# Substitutions in a minibinder directed at a mussel fibrinogen-like domain

The site considered here, on a fibrinogen C-terminal domain-containing protein from Mytilus edulis, mixes hydrophobic side chains with charged groups and exposed backbone, much of it in loops. A partner must cover the nonpolar patches while replacing the hydrogen bonds that polar groups lose when water is displaced. The starting binder is a 63-residue miniprotein with an N-terminal loop and two helices. All structures and binding outcomes below are computed predictions, with no experimental measurement behind them.

Target sequence: MTEPTQPTDNVSTHRDCLAWKQSGSLTNGVYSISPDDKTILNVYCDMTTDGGGWVVFQRRSDGSENFFRDWQAYEDGFGTILGEFWIGNKYLHILTQVPTELRIDLEAWDGQKRYAKYSSFVIGDADSKYTLSVDGFGGNAGDGLAYHHGLKFSTHDQDNTQTSTTCAARNKGAWWYKACSHSSLNGEYLKTNGRADQNMGINWEKFKGDRYSLKGSSMMLRRKT

Starting binder sequence: MIFVPTKPETPEDERLRRATNEIIAALRELAEKADGEEREELLRLAVRVYERFQAEMERRARR

Backbone model:
């Protein structure tokens, strides 16, 4: 292929969902992005929530996807981009190497919807075990990530906690566990109209407590300008 | 594992992408207002539309 390169004439990707929105793409949907010189991936862009331009990296809605996955699966990503999915920890690391904000949307079985925002969101590299760094909490869901700040990611086959507790196995999920959590959005999907045993299911303690499994969640990130 | 563009979109490719996203957005908006089997059906349909779009873009990229 011997095509002349003109940045504005021939772009088939943009760096992220914000760049797609700024170029005139205003519809929620699937877009190809290139966040660095060597990574290209398809993502779901939310172009309407809170000013739009969000890369959605996690979604829970119906329990169709198994989230009790191993370390490699959480590194690479799994699921269906238009259904339930986790984008992959390796991509979260790449996507958060620029100043990045986080938004989390939560839905309860009674129809209540709440959100949390963080003005700083960084995922460390594989050597750090994809350590979570968050700051600048806002929103109306209560802060479910402060407890997890600075903690390593853990799966059932790679326990990076400082405790002997098997948090991932009990929750049937993966998260930045401590002993164990104040939130866990990758836990088992429970269709119980909310009721759950303590620390089971999809939890955000300051929204519905730790005995309530949420109906839905999404996690999304956006570059700060 | 995911189709990655290797050349610029043509105007026809861009039209297909835009139309595909409009269909997906509509199906997901309808699903948001539905429940049970109907919601799941609408979401599955959105997935099928996206998969067909990906297959078509892969076919066009081989040209």
């Amino acid at each position: 292929m011997t095509e002349p390169t003109q940045p504005t004439d021939n772009v088939s990707t943009h760096r992220d969902c914000l760049a797609w929105k700024q170029s005139g793409s205003l519809t929620n949907g699937v877009y190809s992005i290139s966040p660095d010189d060597k990574t290209i991936l398809n993502v779901y862009c939310d172009m309407t929530t809170d000013g739009g331009g969000w890369v959605v990296f996690q979604r829970r809605s119906d329990g169709s996807e198994n989230f009790f996955r191993d370390w490699q699966a959480y590194e690479d990503g799994f699921g269906t981009i238009l259904g339930e999915f986790w984008i992959g920890n390796k991509y979260l690391h790449i996507l958060t190497q620029v100043p990045t904000e986080l938004r989390i949307d939560l839905e309860a079985w009674d129809g209540q919807k709440r959100y949390a925002k963080y003005s700083s969101f960084v995922i460390g590299d594989a050597d750090s075990k994809y350590t979570l760094s968050v700051d600048g909490f806002g929103g109306n869901a209560g802060d479910g990530l402060a407890y997890h700040h600075g903690l390593k990611f853990s799966t059932h086959d790679q326990d990076n906690t400082q405790t002997s507790t098997t948090c991932a196995a009990r929750n049937k999920g993966a998260w930045w566990y401590k002993a164990c959590s104040h939130s866990s959005l990758n836990g088992e999907y429970l269709k119980t109209n909310g009721r759950a045993d303590q620390n089971m299911g999809i939890n955000w303690e300051k929204f519905k407590g730790d005995r309530y499994s949420l109906k839905g969640s999404s996690m999304m990130l956006r570059r700060k300008t | 594992m995911i189709f990655v563009p290797t050349k610029p979109e043509t105007p026809e490719d861009e039209r297909l992408r835009r139309a595909t996203n409009e269909i997906i957005a509509a199906l997901r908006e309808l699903a948001e207002k539905a429940d049970g089997e109907e919601r799941e059906e609408l979401l599955r349909l959105a997935v099928r539309v996206y998969e067909r779009f990906q297959a078509e873009m892969e076919r066009r990229a081989r040209r």

Each mutant is built on, and compared with, the current lead, initially the starting binder. Target residues are always identified as such; all others belong to the binder.

## 1. N21→H, E32→Q, V47→L and Q54→H

N21→H, E32→Q, V47→L and Q54→H — predicted call: far worse. In the current lead, N21 of helix 1 rests on target G29 and hydrogen-bonds to the backbone of target V30, while V47 of helix 2 meets target T80. Q54 only grazes target N42, and E32 has no persistent partner. The mutant cannot be placed reliably on the target. Larger side chains at 21 and 47 may crowd the interface, but their effects are not separable.

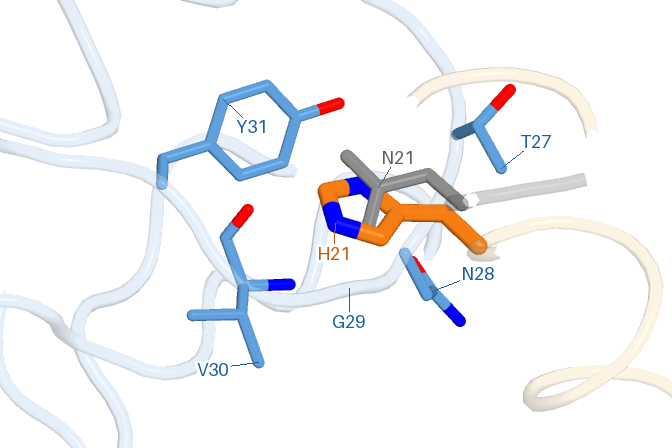
N21→H beside target G29, V30 and Y31, with the old side chain gray, the new one orange and target residues blue. Dashes in these pictures mark polar contacts in a single prediction; the text follows the consensus of the predictions, so the two can differ.

## 2. R18→L and N21→M

Under R18→L and N21→M, predicted binding is much worse. R18, in helix 1, merely brushes target G24 and S25, so N21 has more to lose: methionine cannot reproduce its side-chain hydrogen bond to the target backbone. Position 21 is thus the likelier cause, although no dependable pose emerges to support this.

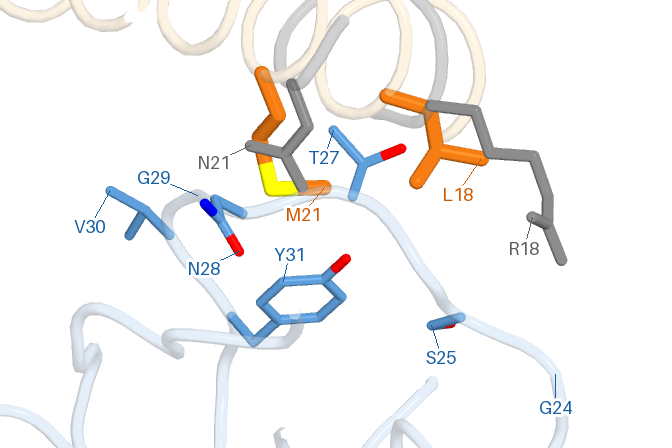
N21→M and R18→L near target G24, S25, G29 and V30.

## 3. K7→L and R28→L

Following K7→L and R28→L, the modelled complex is less stable. Loop residue 7 loses only a faint contact with target S12. R28, in helix 1, hydrogen-bonds to the backbone of target L82 despite lying near the like-charged target R59. Leucine removes both the repulsion and the bond, and leans on target Y44 instead. T6 and E14 gain contacts with target S32 and W20, respectively, while E22 stops packing on target T27. The backbone bond may be worth more than the repulsion costs.

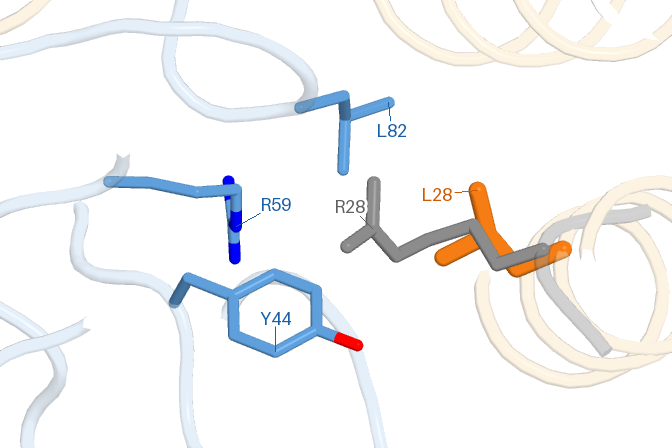
R28→L with target Y44, R59 and L82.

## 4. E9→T and A46→E

Versus the current lead, the mutant with E9→T and A46→E is predicted to bind far worse. Its placement is uncertain. In the lead, loop residue E9 lies against target S12, and A46 of helix 2 just reaches target L82. A carboxylate beside that leucine could be costly to desolvate, though the change at 9 may also contribute.

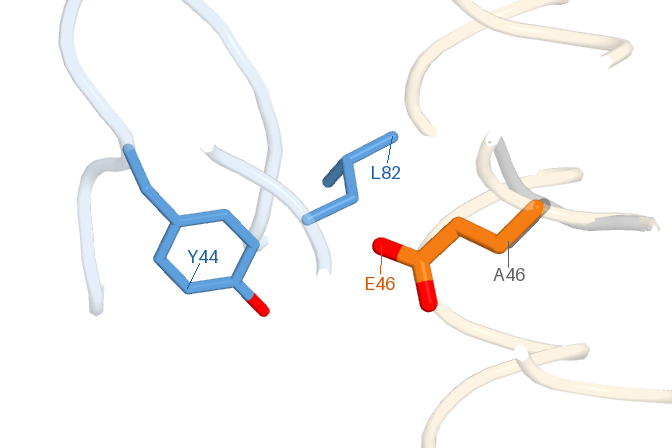
A46→E near target Y44 and L82, with the mutant laid onto the earlier pose.

## 5. R17→W and I24→V

Judged against the current lead, the predicted hold of the mutant with R17→W and I24→V is much looser. Both positions are in helix 1, where R17 lies against target W20 and I24 against target L82. Tryptophan replaces a flexible cation, well suited to an aromatic neighbor, with a rigid ring, and valine shortens the hydrophobic reach. Either could matter, and there is no reliable pose to distinguish them.

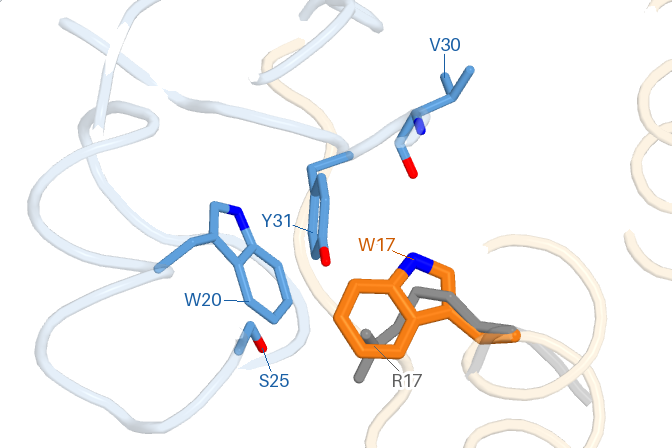
R17→W near target W20, V30 and Y31, with the mutant laid onto the earlier pose.

## 6. L43→I and V47→Q

L43→I and V47→Q — predicted call: better. Q47 keeps valine's contact with target T80, adds packing on target L82, and hydrogen-bonds to the backbone of target I81 and L82. I43, a turn earlier in helix 2, lightly touches target S61, D62, L82 and G83, where leucine had no lasting contact. E9 also gains a backbone hydrogen bond to target S12, E40 meets target D62, and R39 approaches the like-charged target K215.

An amide that satisfies exposed loop backbone is the most plausible source of the gain, although neither substitution is tested alone. Both are carried forward in the new lead.

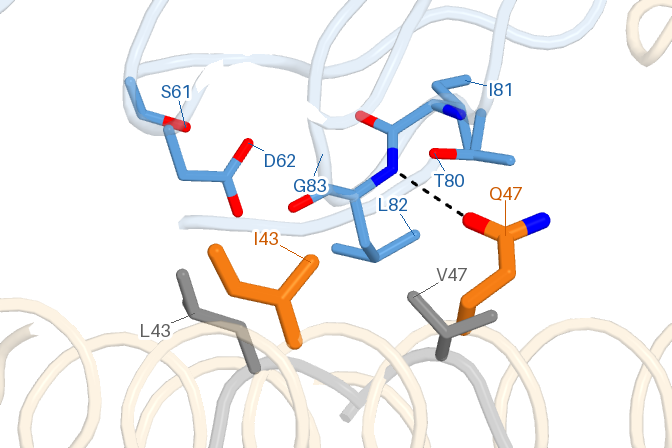
V47→Q and L43→I with target S61, D62 and T80 through G83.

## 7. M1→R and Q47→Y

Under M1→R and Q47→Y, binding is expected to be far worse. Y47 retains only the contact with target T80, giving up the backbone bonds and the packing on target L82. The recently gained contacts of E9 and E40 also disappear. At the N-terminus, previously in light contact, R1 pairs backbone to backbone with target G79. This apparently cannot make up for losing the amide at 47.

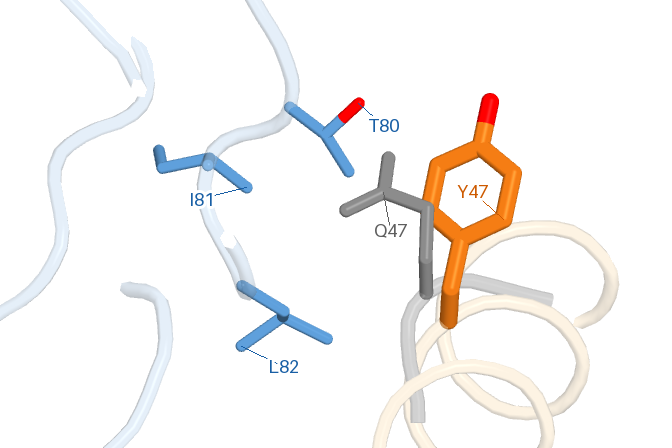
Q47→Y with target T80, I81 and L82.

## 8. P8→E, R17→K, D35→S and Q47→V

Following P8→E, R17→K, D35→S and Q47→V, the predicted complex is much less stable. No trustworthy pose remains. P8 is peripheral, but in the lead R17 packs on target W20 and Y31, D35 in the interhelical loop forms a salt bridge with target K215, and Q47 bonds to the target backbone. Serine lacks the charge and valine the amide, so several losses may be adding together.

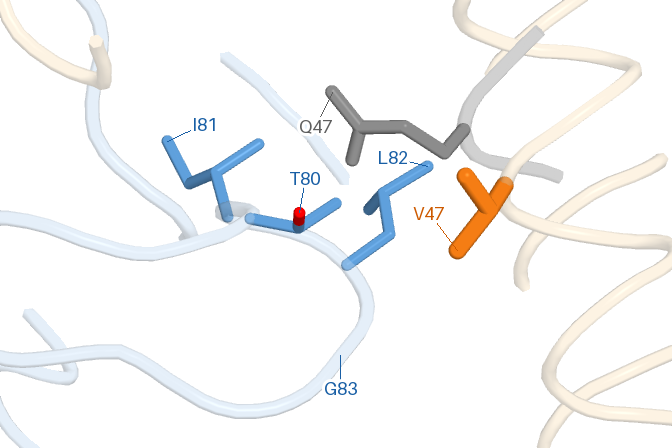
Q47→V with target T80 through G83.

## 9. F3→M, P5→V, R18→K and A25→S

Versus the current lead, the mutant with F3→M, P5→V, R18→K and A25→S is predicted to bind better. The contacts offer little explanation. F3 and P5 pack on target N42 and I40, respectively, whereas their replacements have no consistent partner. K18 loses a marginal contact with target S25, and binder S25 skims target T27 and N28 as alanine did. P8 and E9 gain packing on target N10 and S12, while R28 loses a hydrogen bond to target Y44.

The N-terminal loop may settle differently, but no single substitution can be credited. All four are carried forward in the new lead.

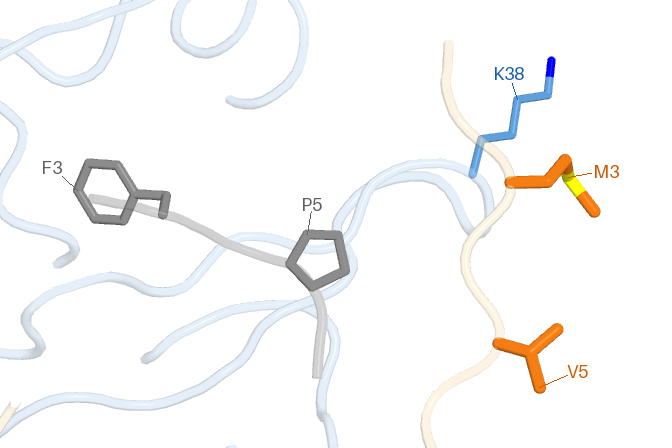
F3→M and P5→V with target K38, the old binder laid onto the new pose.

## 10. R17→Y and N21→H

Judged against the current lead, the mutant with R17→Y and N21→H has a far looser predicted hold. Y17 only brushes target W20, on which arginine packs. H21 keeps the bond to the backbone of target V30 and extends its packing from target G29 to T27 and Y31. K7 gains contact with target S12, but P8 and E9 lose their packing and Q47 loses its bond to target I81. Preserving the bond at 21 is not sufficient here; the rings may disturb the seating of the binder.

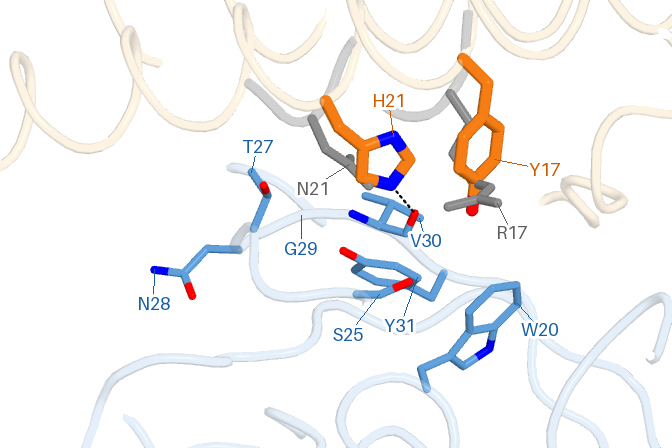
N21→H and R17→Y with target W20, T27, G29, V30 and Y31.

## 11. M1→I, P8→Q, D35→G and A46→E

M1→I, P8→Q, D35→G and A46→E — predicted call: far worse. I1 gains contact with target I87, and residue 8 moves from target N10 to S12. G35 forfeits the salt bridge to target K215, and E46 puts a charge against target L82, where alanine packs in the lead. R28 also loses its packing on target Y44, R59 and L82. As in mutant 4, glutamate at 46 accompanies a large decline, though the missing salt bridge is another candidate.

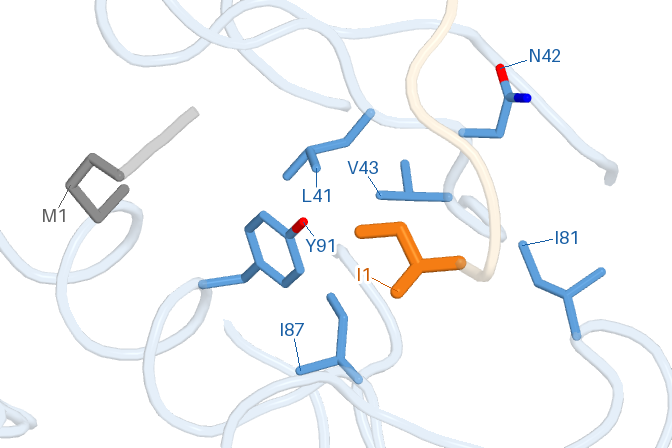
M1→I near target I81, I87 and Y91, with the old binder laid onto the new pose.

## 12. P11→R and E40→R

Under P11→R and E40→R, predicted binding is essentially unaffected. Residue 11, in helix 1, stays clear of the target. E40, in helix 2, forms a salt bridge with target K191 but also lies against the like-charged target D62. R40 keeps the packing on target D62 and now shares its charge with target K191. With neighbors of both signs, reversal probably exchanges one compromise for another. The lead is unchanged.

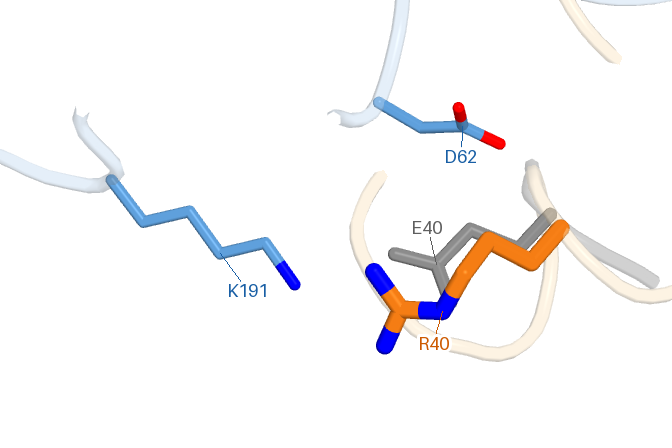
E40→R with target D62 and K191.

## 13. M3→F and P11→R

Following M3→F and P11→R, the modelled complex is about equally stable. F3 packs on target G77 and I87 and pairs its backbone with target N42, while R11 makes a backbone-to-backbone bond with target D9. Neither position has a regular partner in the lead, which is retained. These added contacts near the N-terminus appear to contribute little.

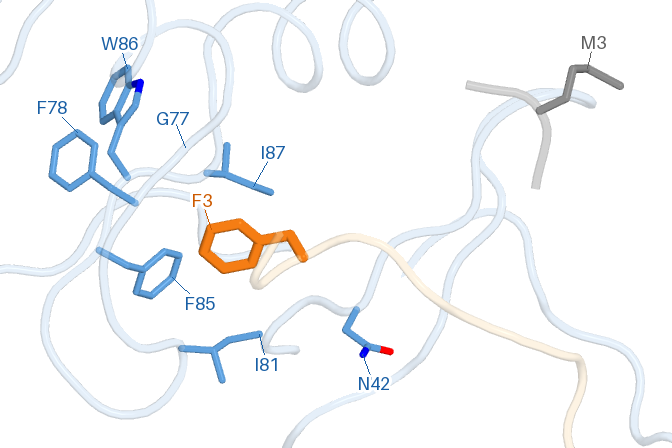
M3→F with target N42, G77 and I87, the old binder laid onto the new pose.

## 14. T6→E, R28→E, Q47→V and Q54→E

Versus the current lead, the mutant with T6→E, R28→E, Q47→V and Q54→E is expected to bind far worse. E28 and E54 hydrogen-bond to target Y44 and N42, respectively, and residue 6 remains marginal. However, neither E28 nor V47 bonds to the backbone around target L82. The binder shifts, and R17 leaves target W20 for the backbone of target V30. A negative charge might seem suited to target R59, but no salt bridge forms, and the lost backbone bonds probably dominate.

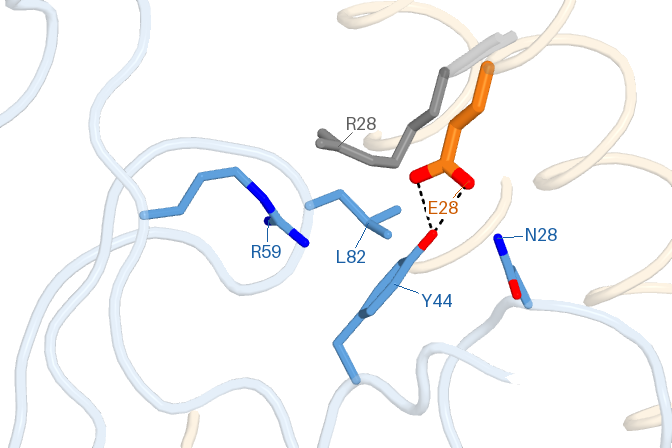
R28→E with target N28, Y44, R59 and L82.

## 15. T6→I, S25→T, E40→P and Y50→R

Judged against the current lead, the mutant with T6→I, S25→T, E40→P and Y50→R has a much looser computed hold. Its binding mode is unresolved. T6 and S25 make only light contacts in the lead, but Y50 of helix 2 covers target V30, I81 and L82 and hydrogen-bonds to target N42. Arginine is a poor match for that nonpolar patch, and proline at 40 may distort the helix. Either could account for the decline.

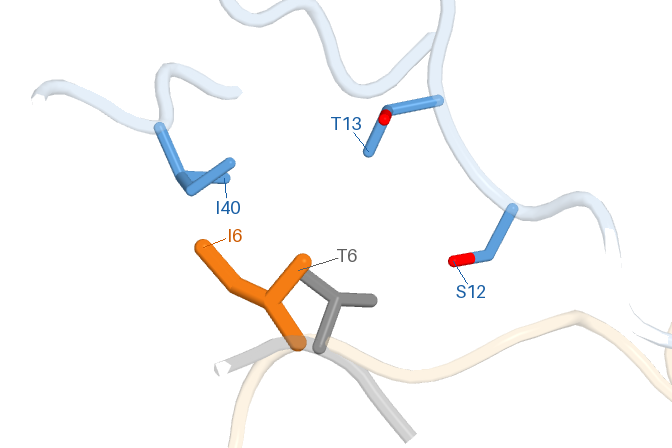
T6→I near target S12, T13 and I40, with the mutant laid onto the earlier pose.

## 16. E12→S, S25→A, R28→F and Q47→V

E12→S, S25→A, R28→F and Q47→V — predicted call: far worse. Residue 12 stays off the interface, and residue 25 keeps its faint contacts. F28 packs only on target L82 and V47 only on target T80, and A46 loses touch with target L82. Neither new side chain at 28 or 47 can hydrogen-bond, suggesting again that hydrophobic contact alone serves this target loop poorly.

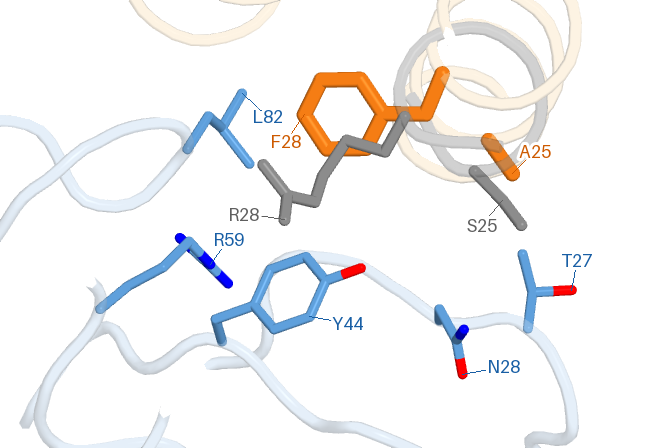
R28→F and S25→A with target T27, N28, Y44, R59 and L82.

## 17. E9→V and N21→S

Under E9→V and N21→S, predicted binding is much worse. The mutant finds no well-defined position. Serine is polar but may be too short to match the fit of N21 against target G29 and V30. Together with the histidine and methionine mutants, this suggests a need for asparagine's particular size and polarity, although replacing E9, which contacts target S12, confounds the result.

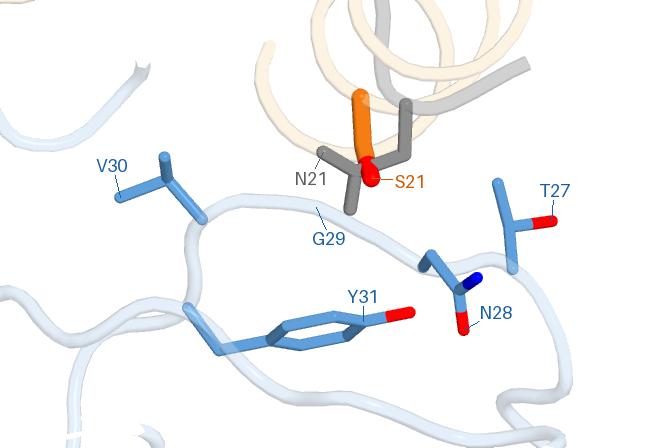
N21→S with target G29, V30 and Y31.

## 18. E9→Q and E40→K

Following E9→Q and E40→K, the predicted complex is roughly as stable as before. K40 behaves like R40, packing on target D62 while giving up the salt bridge to target K191. Q9 only grazes target V11 and S12; V5 gains contact with target I40, and P8 loses target N10. Neither glutamate seems essential, and the lead stands.

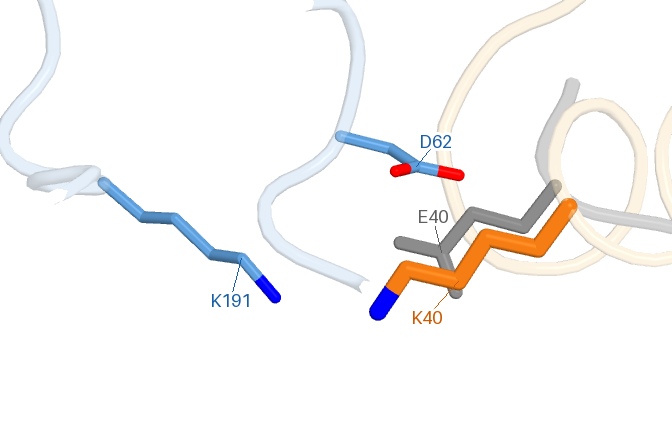
E40→K with target D62 and K191.

## Final design and the preferences of the site

The best design overall is mutant 9, which carries F3→M, P5→V, R18→K, A25→S, L43→I and V47→Q. It is predicted to bind far better than the starting binder, with a confidently modelled interface.

Final binder sequence: MIMVVTKPETPEDERLRKATNEIISALRELAEKADGEEREELIRLAQRVYERFQAEMERRARR

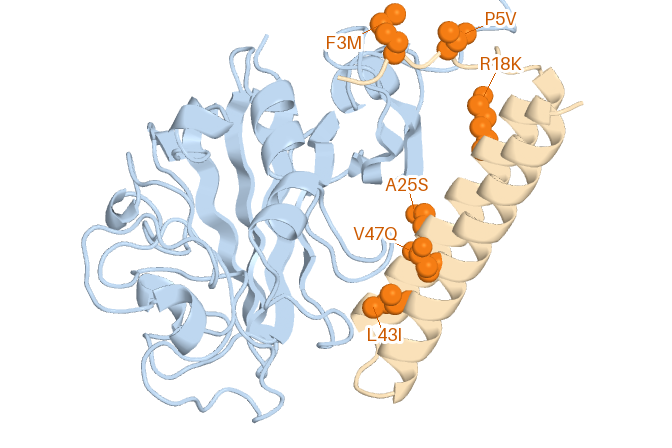
The final complex, with the target pale blue, the binder pale orange and side chains that differ from the start as orange spheres.

Because every mutant combines substitutions, preferences at single positions are inferences. The predictions favor polar side chains that reach exposed target backbone: asparagine at 21 for target V30, arginine at 28 for target L82, and glutamine at 47 for target I81 and L82. Around these, they favor nonpolar cover of target L82 by I24, a small A46 and the ring of Y50. Arginine at 17 against target W20 and aspartate at 35 opposite target K215 also appear worth keeping.

Position 40 tolerates either charge, and positions 3 and 11 allow some variation. The predictions disfavor hydrophobic replacements for N21, R28 or Q47, aromatic rings at 17, glutamate at 28 or 46, and probably proline within helix 2. Extra contacts in the N-terminal loop do not appear to compensate for lost hydrogen bonds to the target backbone.